Side-chain replacements in a minibinder against the ATP synthase epsilon chain

The target was the ATP synthase epsilon chain from Alphaproteobacteria.

Target sequence: MPDAMHLYVFSPADSVFDGEVLELTAHGHDGLFGILPRHVDYTAPLVPGILAFVDAEENEGFIAVDGGVLLKIERKVRVATRRAVRGDDLAVLRQTVRREFLALSEHEREARNAVARLEAGIIRRFIEIEEMG

Starting binder sequence: MARPSPELRKVLSILRDIFKDFGGDEFLEFFEDVGEVFAANHPDDHETFREWRRLVRRVERRRR

This is the structural model for those sequences.
């Protein structure tokens, strides 16, 4: 009777993965880290990289994610990401990460960060319209 | 004195980057849950957690 977690990986466009896993390895800002079912509730930022898991049938699975946030509450693990690609071939997925997720130039990164700051400002203005008393 | 932890700043940055592309209650629920778990893991960040929850509630009201 395997001790399992429910993994749900989603992006704005769709639900990329929804299933039972026995273990999960993710790529955080400080390196790779593993999550097992009995791990305490936890949240961590992810860098572009590979989510690696073992499913309930003990088969390996891989999902390339373009960064994200991992959240574990009890035996449920949710990962929100900008985009993700599921695949069976680790080498292909590593190439996706390199070519598509990490290939931003310094100028493209700066432009993306500027857009993100403008959008955060819009959200902050929404909040400031409601009085903070 | 009320500096967010380095990990919270990274989480906020990532969520801000992807927030524009998410809609609906499921992202807001995820966002709120992240704040609660973060506060439980970092009990000394009381003020940052309170501001996070205020942000979540305001965004939630705007979407309804």
């Amino acid at each position: 009777m395997p001790d399992a977690m429910h993994l749900y990986v989603f992006s704005p466009a769709d639900s990329v993965f929804d299933g039972e896993v026995l273990e999960l390895t993710a790529h955080g800002h400080d390196g790779l880290f593993g999550i097992l079912p009995r791990h305490v509730d936890y949240t961590a930022p992810l860098v572009p990289g590979i989510l690696a898991f073992v499913d309930a049938e003990e088969n390996e699975g891989f999902i390339a994610v373009d960064g994200g946030v991992l959240l574990k509450i009890e035996r449920k693990v949710r990962v929100a990401t900008r985009r993700a690609v599921r695949g069976d071939d680790l080498a292909v997925l590593r190439q996706t990460v390199r070519r598509e997720f990490l290939a931003l130039s310094e100028h493209e990164r700066e432009a993306r960060n500027a857009v993100a700051r403008l959008e955060a400002g819009i959200i902050r203005r929404f909040i400031e319209i409601e009085e903070m008393g | 004195m009320a500096r967010p932890s380095p990990e919270l700043r990274k989480v906020l940055s990532i969520l801000r980057d992807i927030f524009k592309d998410f809609g609906g209650d499921e992202f807001l629920e995820f966002f709120e849950d992240v704040g609660e778990v973060f506060a439980a893991n970092h009990p000394d960040d009381h003020e940052t957690f309170r501001e996070w929850r205020r942000l979540v509630r305001r965004v939630e009201r705007r979407r309804r």

All structures and effects on binding reported here were computed, and none was measured in a laboratory.

1. L8A/D33E was a predicted improvement on the starting design and became the reference. Binder Glu33, in helix 2, kept aspartate's salt bridge to target Arg78 and its contact with Ile73, perhaps more comfortably given its longer reach. Position 8 made no steady contact, while binder Phe27 newly met target Phe10 and Ala80.

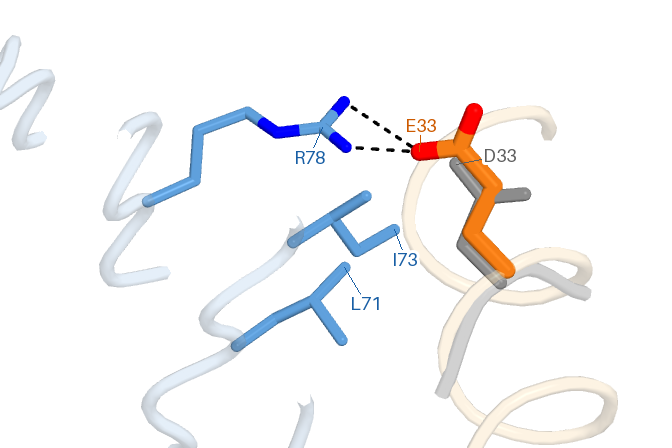
D33E beside target Leu71, Ile73 and Arg78, with the old side chain gray, the new one orange and target residues blue. Here and below, any dashes link polar atoms that lie close in one sampled model; the discussion ignores those that don't recur across predictions.

2. Applied to the reference, V11I/F38M favored predicted binding and was carried forward. In helix 1, Ile11 met target Thr43, Ala44, Pro45 and Val69 as valine had, possibly filling this largely nonpolar patch better. Met38 only grazed target Thr43, where phenylalanine had rested, but binder Asn41 gained a hydrogen bond to that residue's backbone.

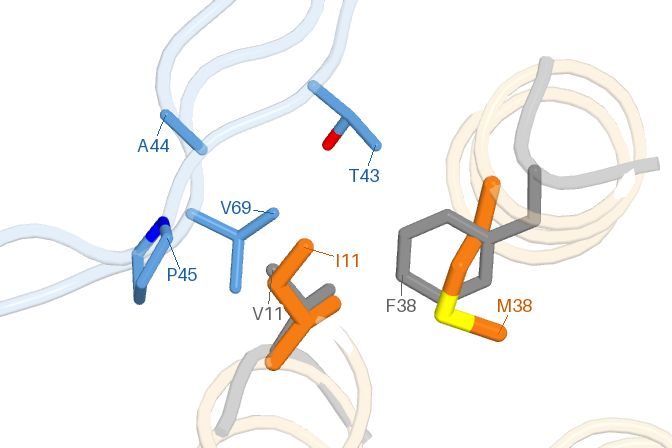
V11I/F38M with target Thr43, Ala44, Pro45 and Val69.

3. E7Q/F22N sharply reduced predicted binding and was discarded. Gln7 still touched target Pro45. In the binder's loop, Phe22 had covered target Phe10, Ser11 and Pro12, whereas the small, polar asparagine reached only Pro12, and the binder shifted. Losing this aromatic cover was a plausible cause.

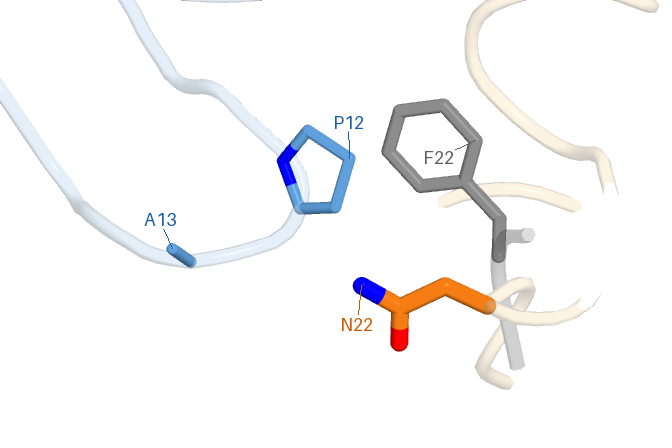
F22N near target Pro12 and Ala13, with the old binder superposed on the new pose.

4. With E26K/F30S in place, predicted binding fell steeply, and the reference stood. Binder Glu26 had hydrogen-bonded to target Tyr8, and binder Phe30 had lain against the strand residues Phe10, Val69, Leu71, Arg78 and Ala80. The mutant could not be placed reliably, so its contacts were unknown, although serine would be expected to leave that mostly hydrophobic surface uncovered.

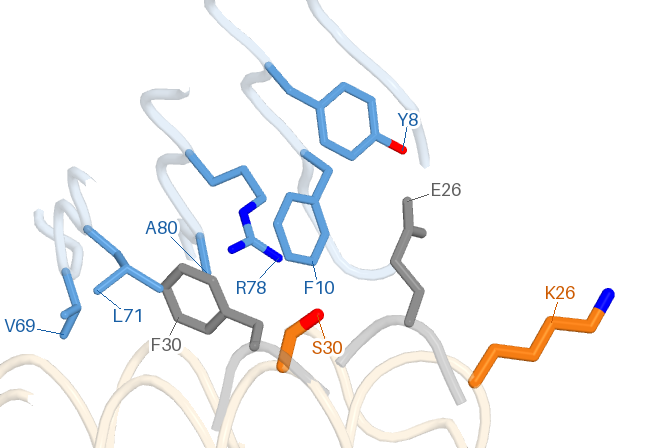
E26K/F30S laid onto the earlier pose, with target Tyr8, Phe10, Val69, Leu71, Arg78 and Ala80.

5. K10R/V59Y amounted to a predicted improvement and became the reference. Like lysine, binder Arg10 lay along target His29 and Pro45, but it added a hydrogen bond to His29, which may have helped. Position 59, in helix 3, had no steady target contact with either side chain.

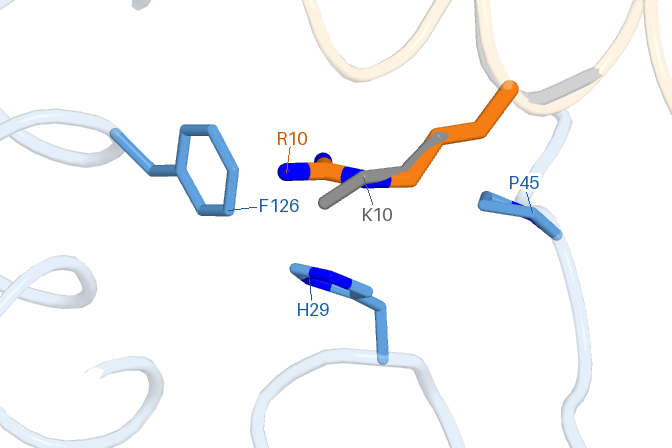
K10R near target His29, Pro45 and Phe126, with the old binder superposed on the new pose.

6. Applied to the reference, D21V/F22K strongly disfavored predicted binding and was dropped. Val21 lost aspartate's contact with target Pro12. Lys22 hydrogen-bonded to the backbone of that proline but gave up the ring's packing against target Phe10, Ser11 and Pro12, apparently a poor exchange.

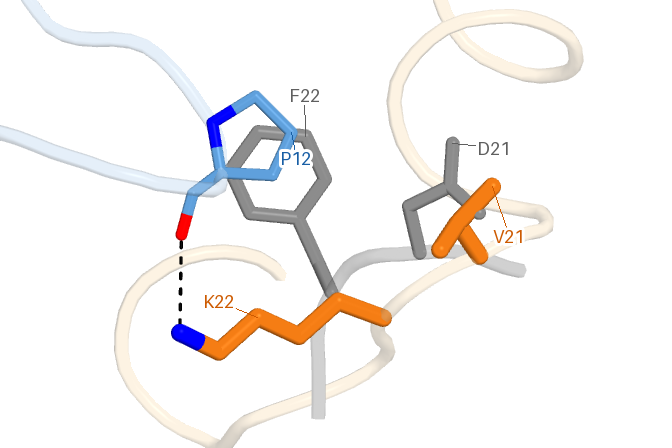
D21V/F22K near target Pro12, with the old binder superposed on the new pose.

7. E26R/F30P greatly reduced predicted binding and was not kept. Arg26 traded the hydrogen bond to target Tyr8 for one to the Ser11 backbone. Pro30 retained target Phe10 and Arg78 but no longer reached Val69, Leu71 or Ala80. Proline also lacks a backbone NH and may have strained helix 2.

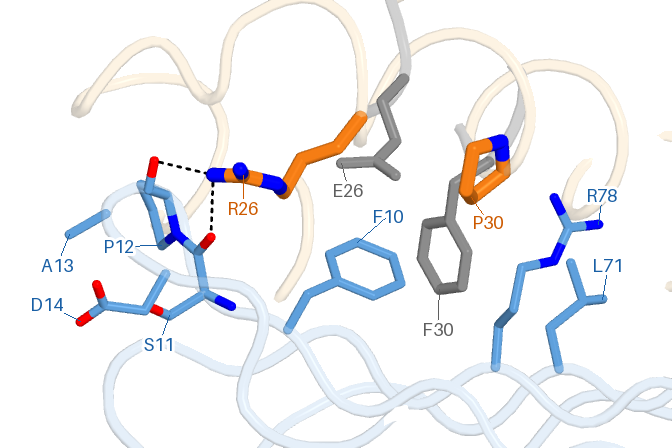
E26R/F30P with target Phe10, Ser11, Pro12, Leu71 and Arg78.

8. With R3S/F30Y in place, predicted binding stayed about level, so the reference was unchanged. Tyr30 kept most of phenylalanine's packing and hydrogen-bonded to the backbone of target Val69 and Ala80. The cost of burying a hydroxyl may have offset those bonds. Position 3 had no steady target contact.

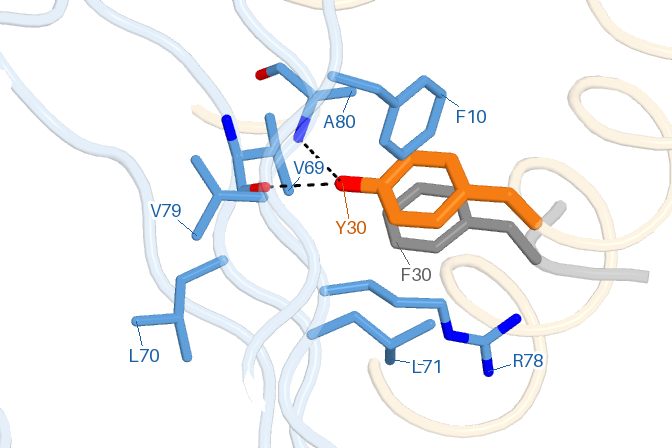
F30Y among target Phe10, Val69, Leu71, Arg78 and Ala80.

9. G23N/F30W was a predicted improvement, and both replacements were carried forward. Trp30 covered the same target residues as phenylalanine and added a hydrogen bond to the Arg78 backbone, as its indole NH allows. Position 23 made no steady target contact, but an effect on the binder's loop could not be excluded.

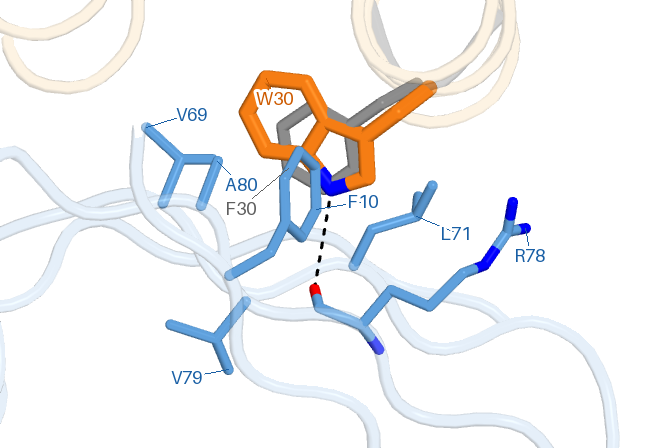
F30W among target Phe10, Val69, Leu71, Arg78 and Ala80.

10. Applied to the reference, E33K/V37M disfavored predicted binding and was rejected. Lys33 put a positive charge beside target Arg78, replacing the salt bridge with probable repulsion. Met37 lost valine's contact with target Ile73, and binder Asn41, one turn along, lost its hold on target Asp41, Tyr42 and Thr43. Either replacement could have been responsible.

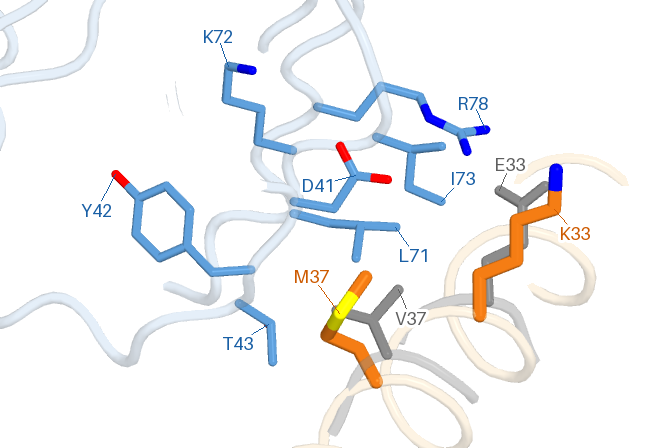
E33K/V37M with target Asp41, Tyr42, Thr43, Leu71, Ile73 and Arg78.

11. E7T/W30F reduced predicted binding and was set aside. Thr7 touched target Pro45 as glutamate had. Phe30 preserved the aromatic packing but lost the hydrogen bond to the backbone of target Arg78. That was the visible difference, though the mutant did not separate it from the change at position 7.

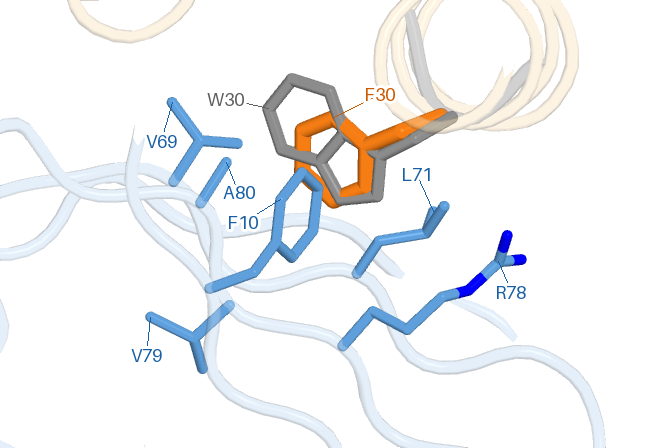
W30F among target Phe10, Val69, Leu71, Arg78 and Ala80.

12. With H42F/R64Q in place, predicted binding held roughly level, and the reference remained. Neither binder position, one in the loop after helix 2 and the other at the C-terminus, steadily touched the target before or after, consistent with the neutral result.

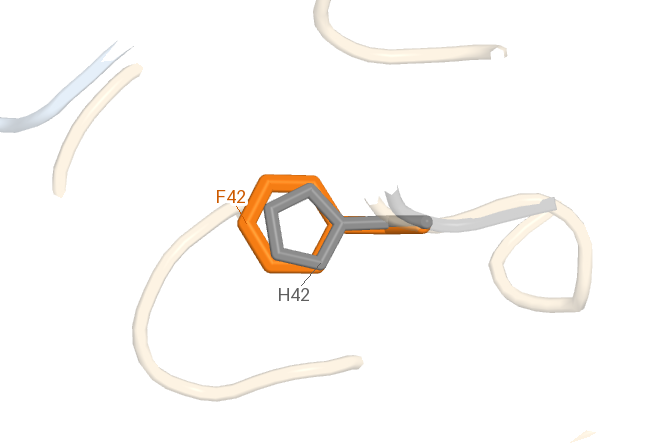
H42F, with no target residue close enough to be drawn.

13. W30F/W52L was an essentially neutral change in the prediction and was not adopted. Phe30 again lost the backbone bond to target Arg78, while binder Glu26 regained contact with target Phe10. Position 52 made no steady contact. Unless Leu52 compensated, the bond mattered little, which cast suspicion on E7T in mutant 11.

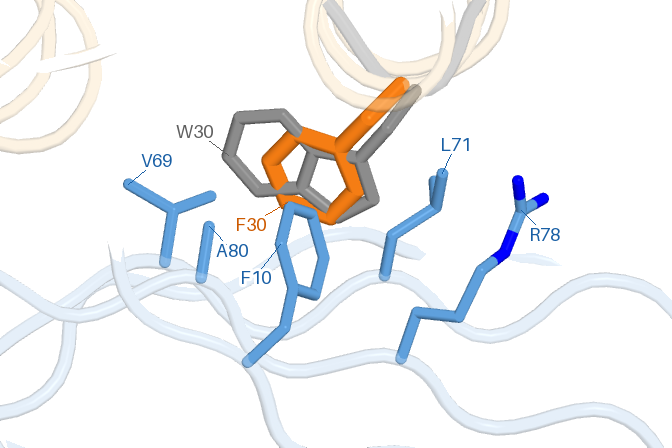
W30F among target Phe10, Val69, Leu71, Arg78 and Ala80, with the old binder superposed on the new pose.

14. Applied to the reference, E7F/D21Q heavily disfavored predicted binding and was discarded. Phe7 extended from target Pro45 onto Thr43 and Ala44, and Gln21 still met target Pro12. The binder shifted, separating its Ile11 from target Thr43 and its Glu26 from target Tyr8. The new ring may have competed for the surface Ile11 used.

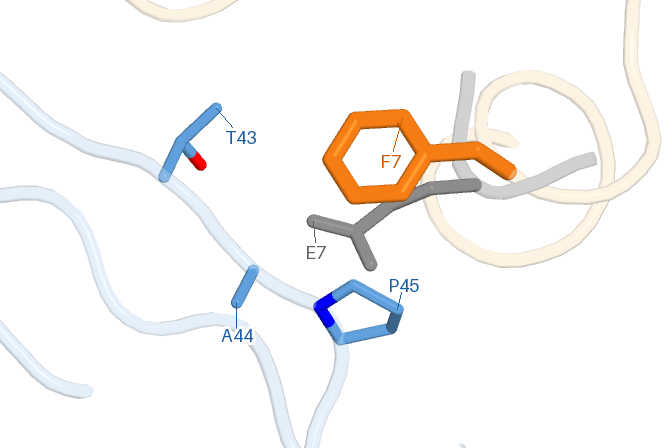
E7F near target Thr43, Ala44 and Pro45, with the old binder superposed on the new pose.

15. L15W/M38Q markedly reduced predicted binding and was dropped. Leu15 had rested against target Val69, but tryptophan found no steady contact, perhaps being too bulky, and polar Gln38 only brushed target Thr43. The binder moved, costing its Ile11 contact with target Thr43 and Ala44 and its Glu26 the bond to target Tyr8.

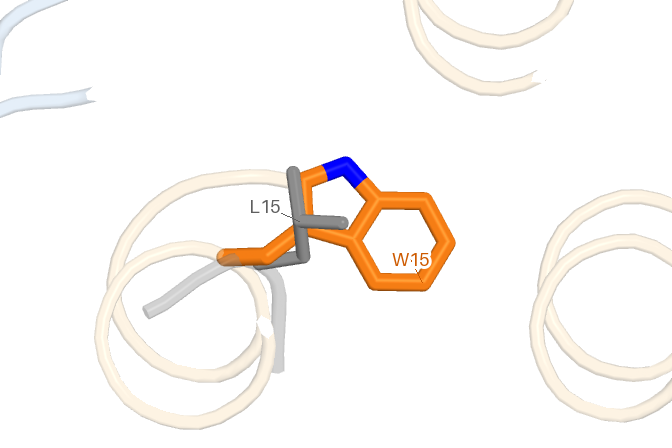
L15W with the old binder superposed on the new pose and no target residue close enough to be drawn.

16. With E26R/V34P in place, predicted binding fell sharply, and the reference stood. Arg26 left target Tyr8 and only skimmed the region around Ser11. Pro34 kept target Leu71 but lost Val69, while binder Phe27 and Trp30 also lost contacts, suggesting that a mid-helix proline disturbed the whole binding face.

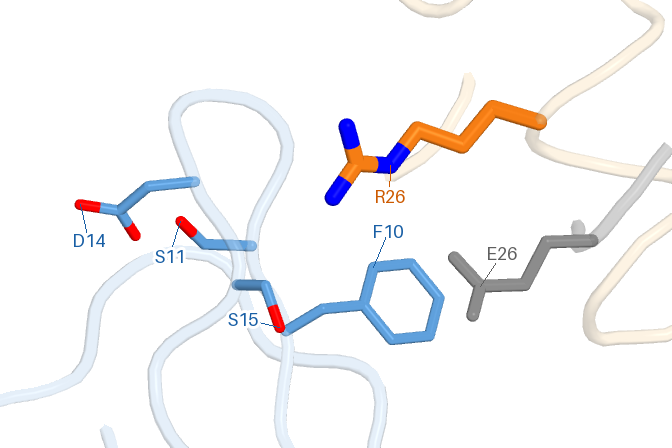
E26R near target Phe10, Ser11, Asp14 and Ser15, with the old binder superposed on the new pose.

The best design overall was mutant 9, carrying L8A/K10R/V11I/G23N/F30W/D33E/F38M/V59Y. Its predicted binding was far better than that of the starting design, and its interface was modelled with confidence.

Final binder sequence: MARPSPEARRILSILRDIFKDFNGDEFLEWFEEVGEVMAANHPDDHETFREWRRLVRRYERRRR

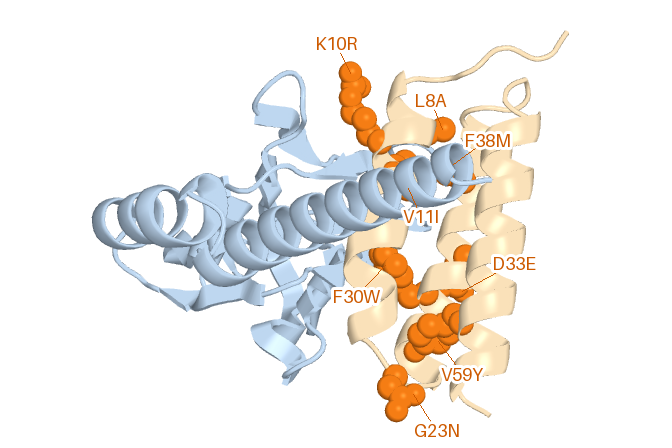
The final complex, with the target pale blue, the binder pale orange and side chains that differ from the start as orange spheres.

Because replacements came in pairs, preferences at single positions remained inferences. The predictions favored an aromatic ring at binder position 30, over target Phe10, Val69, Leu71 and Ala80, with tryptophan and phenylalanine nearly equivalent, and phenylalanine at 22 beside target Pro12. They favored aliphatic residues along the same surface, namely binder Ile11, Ile14, Leu15, Val34 and Val37, with Met38 at its edge. The preferred polar pairings were binder Glu33 with target Arg78, binder Glu26 with target Tyr8, binder Arg10 beside target His29, and binder Asn41 with the backbone of target Asp41 and Thr43. Glu7 appeared worth keeping, although its contacts did not explain why. The predictions disfavored mutants carrying positive charge at binder position 26 or 33, proline within helix 2, asparagine or lysine at 22, serine at 30, or an aromatic ring at 7 or 15.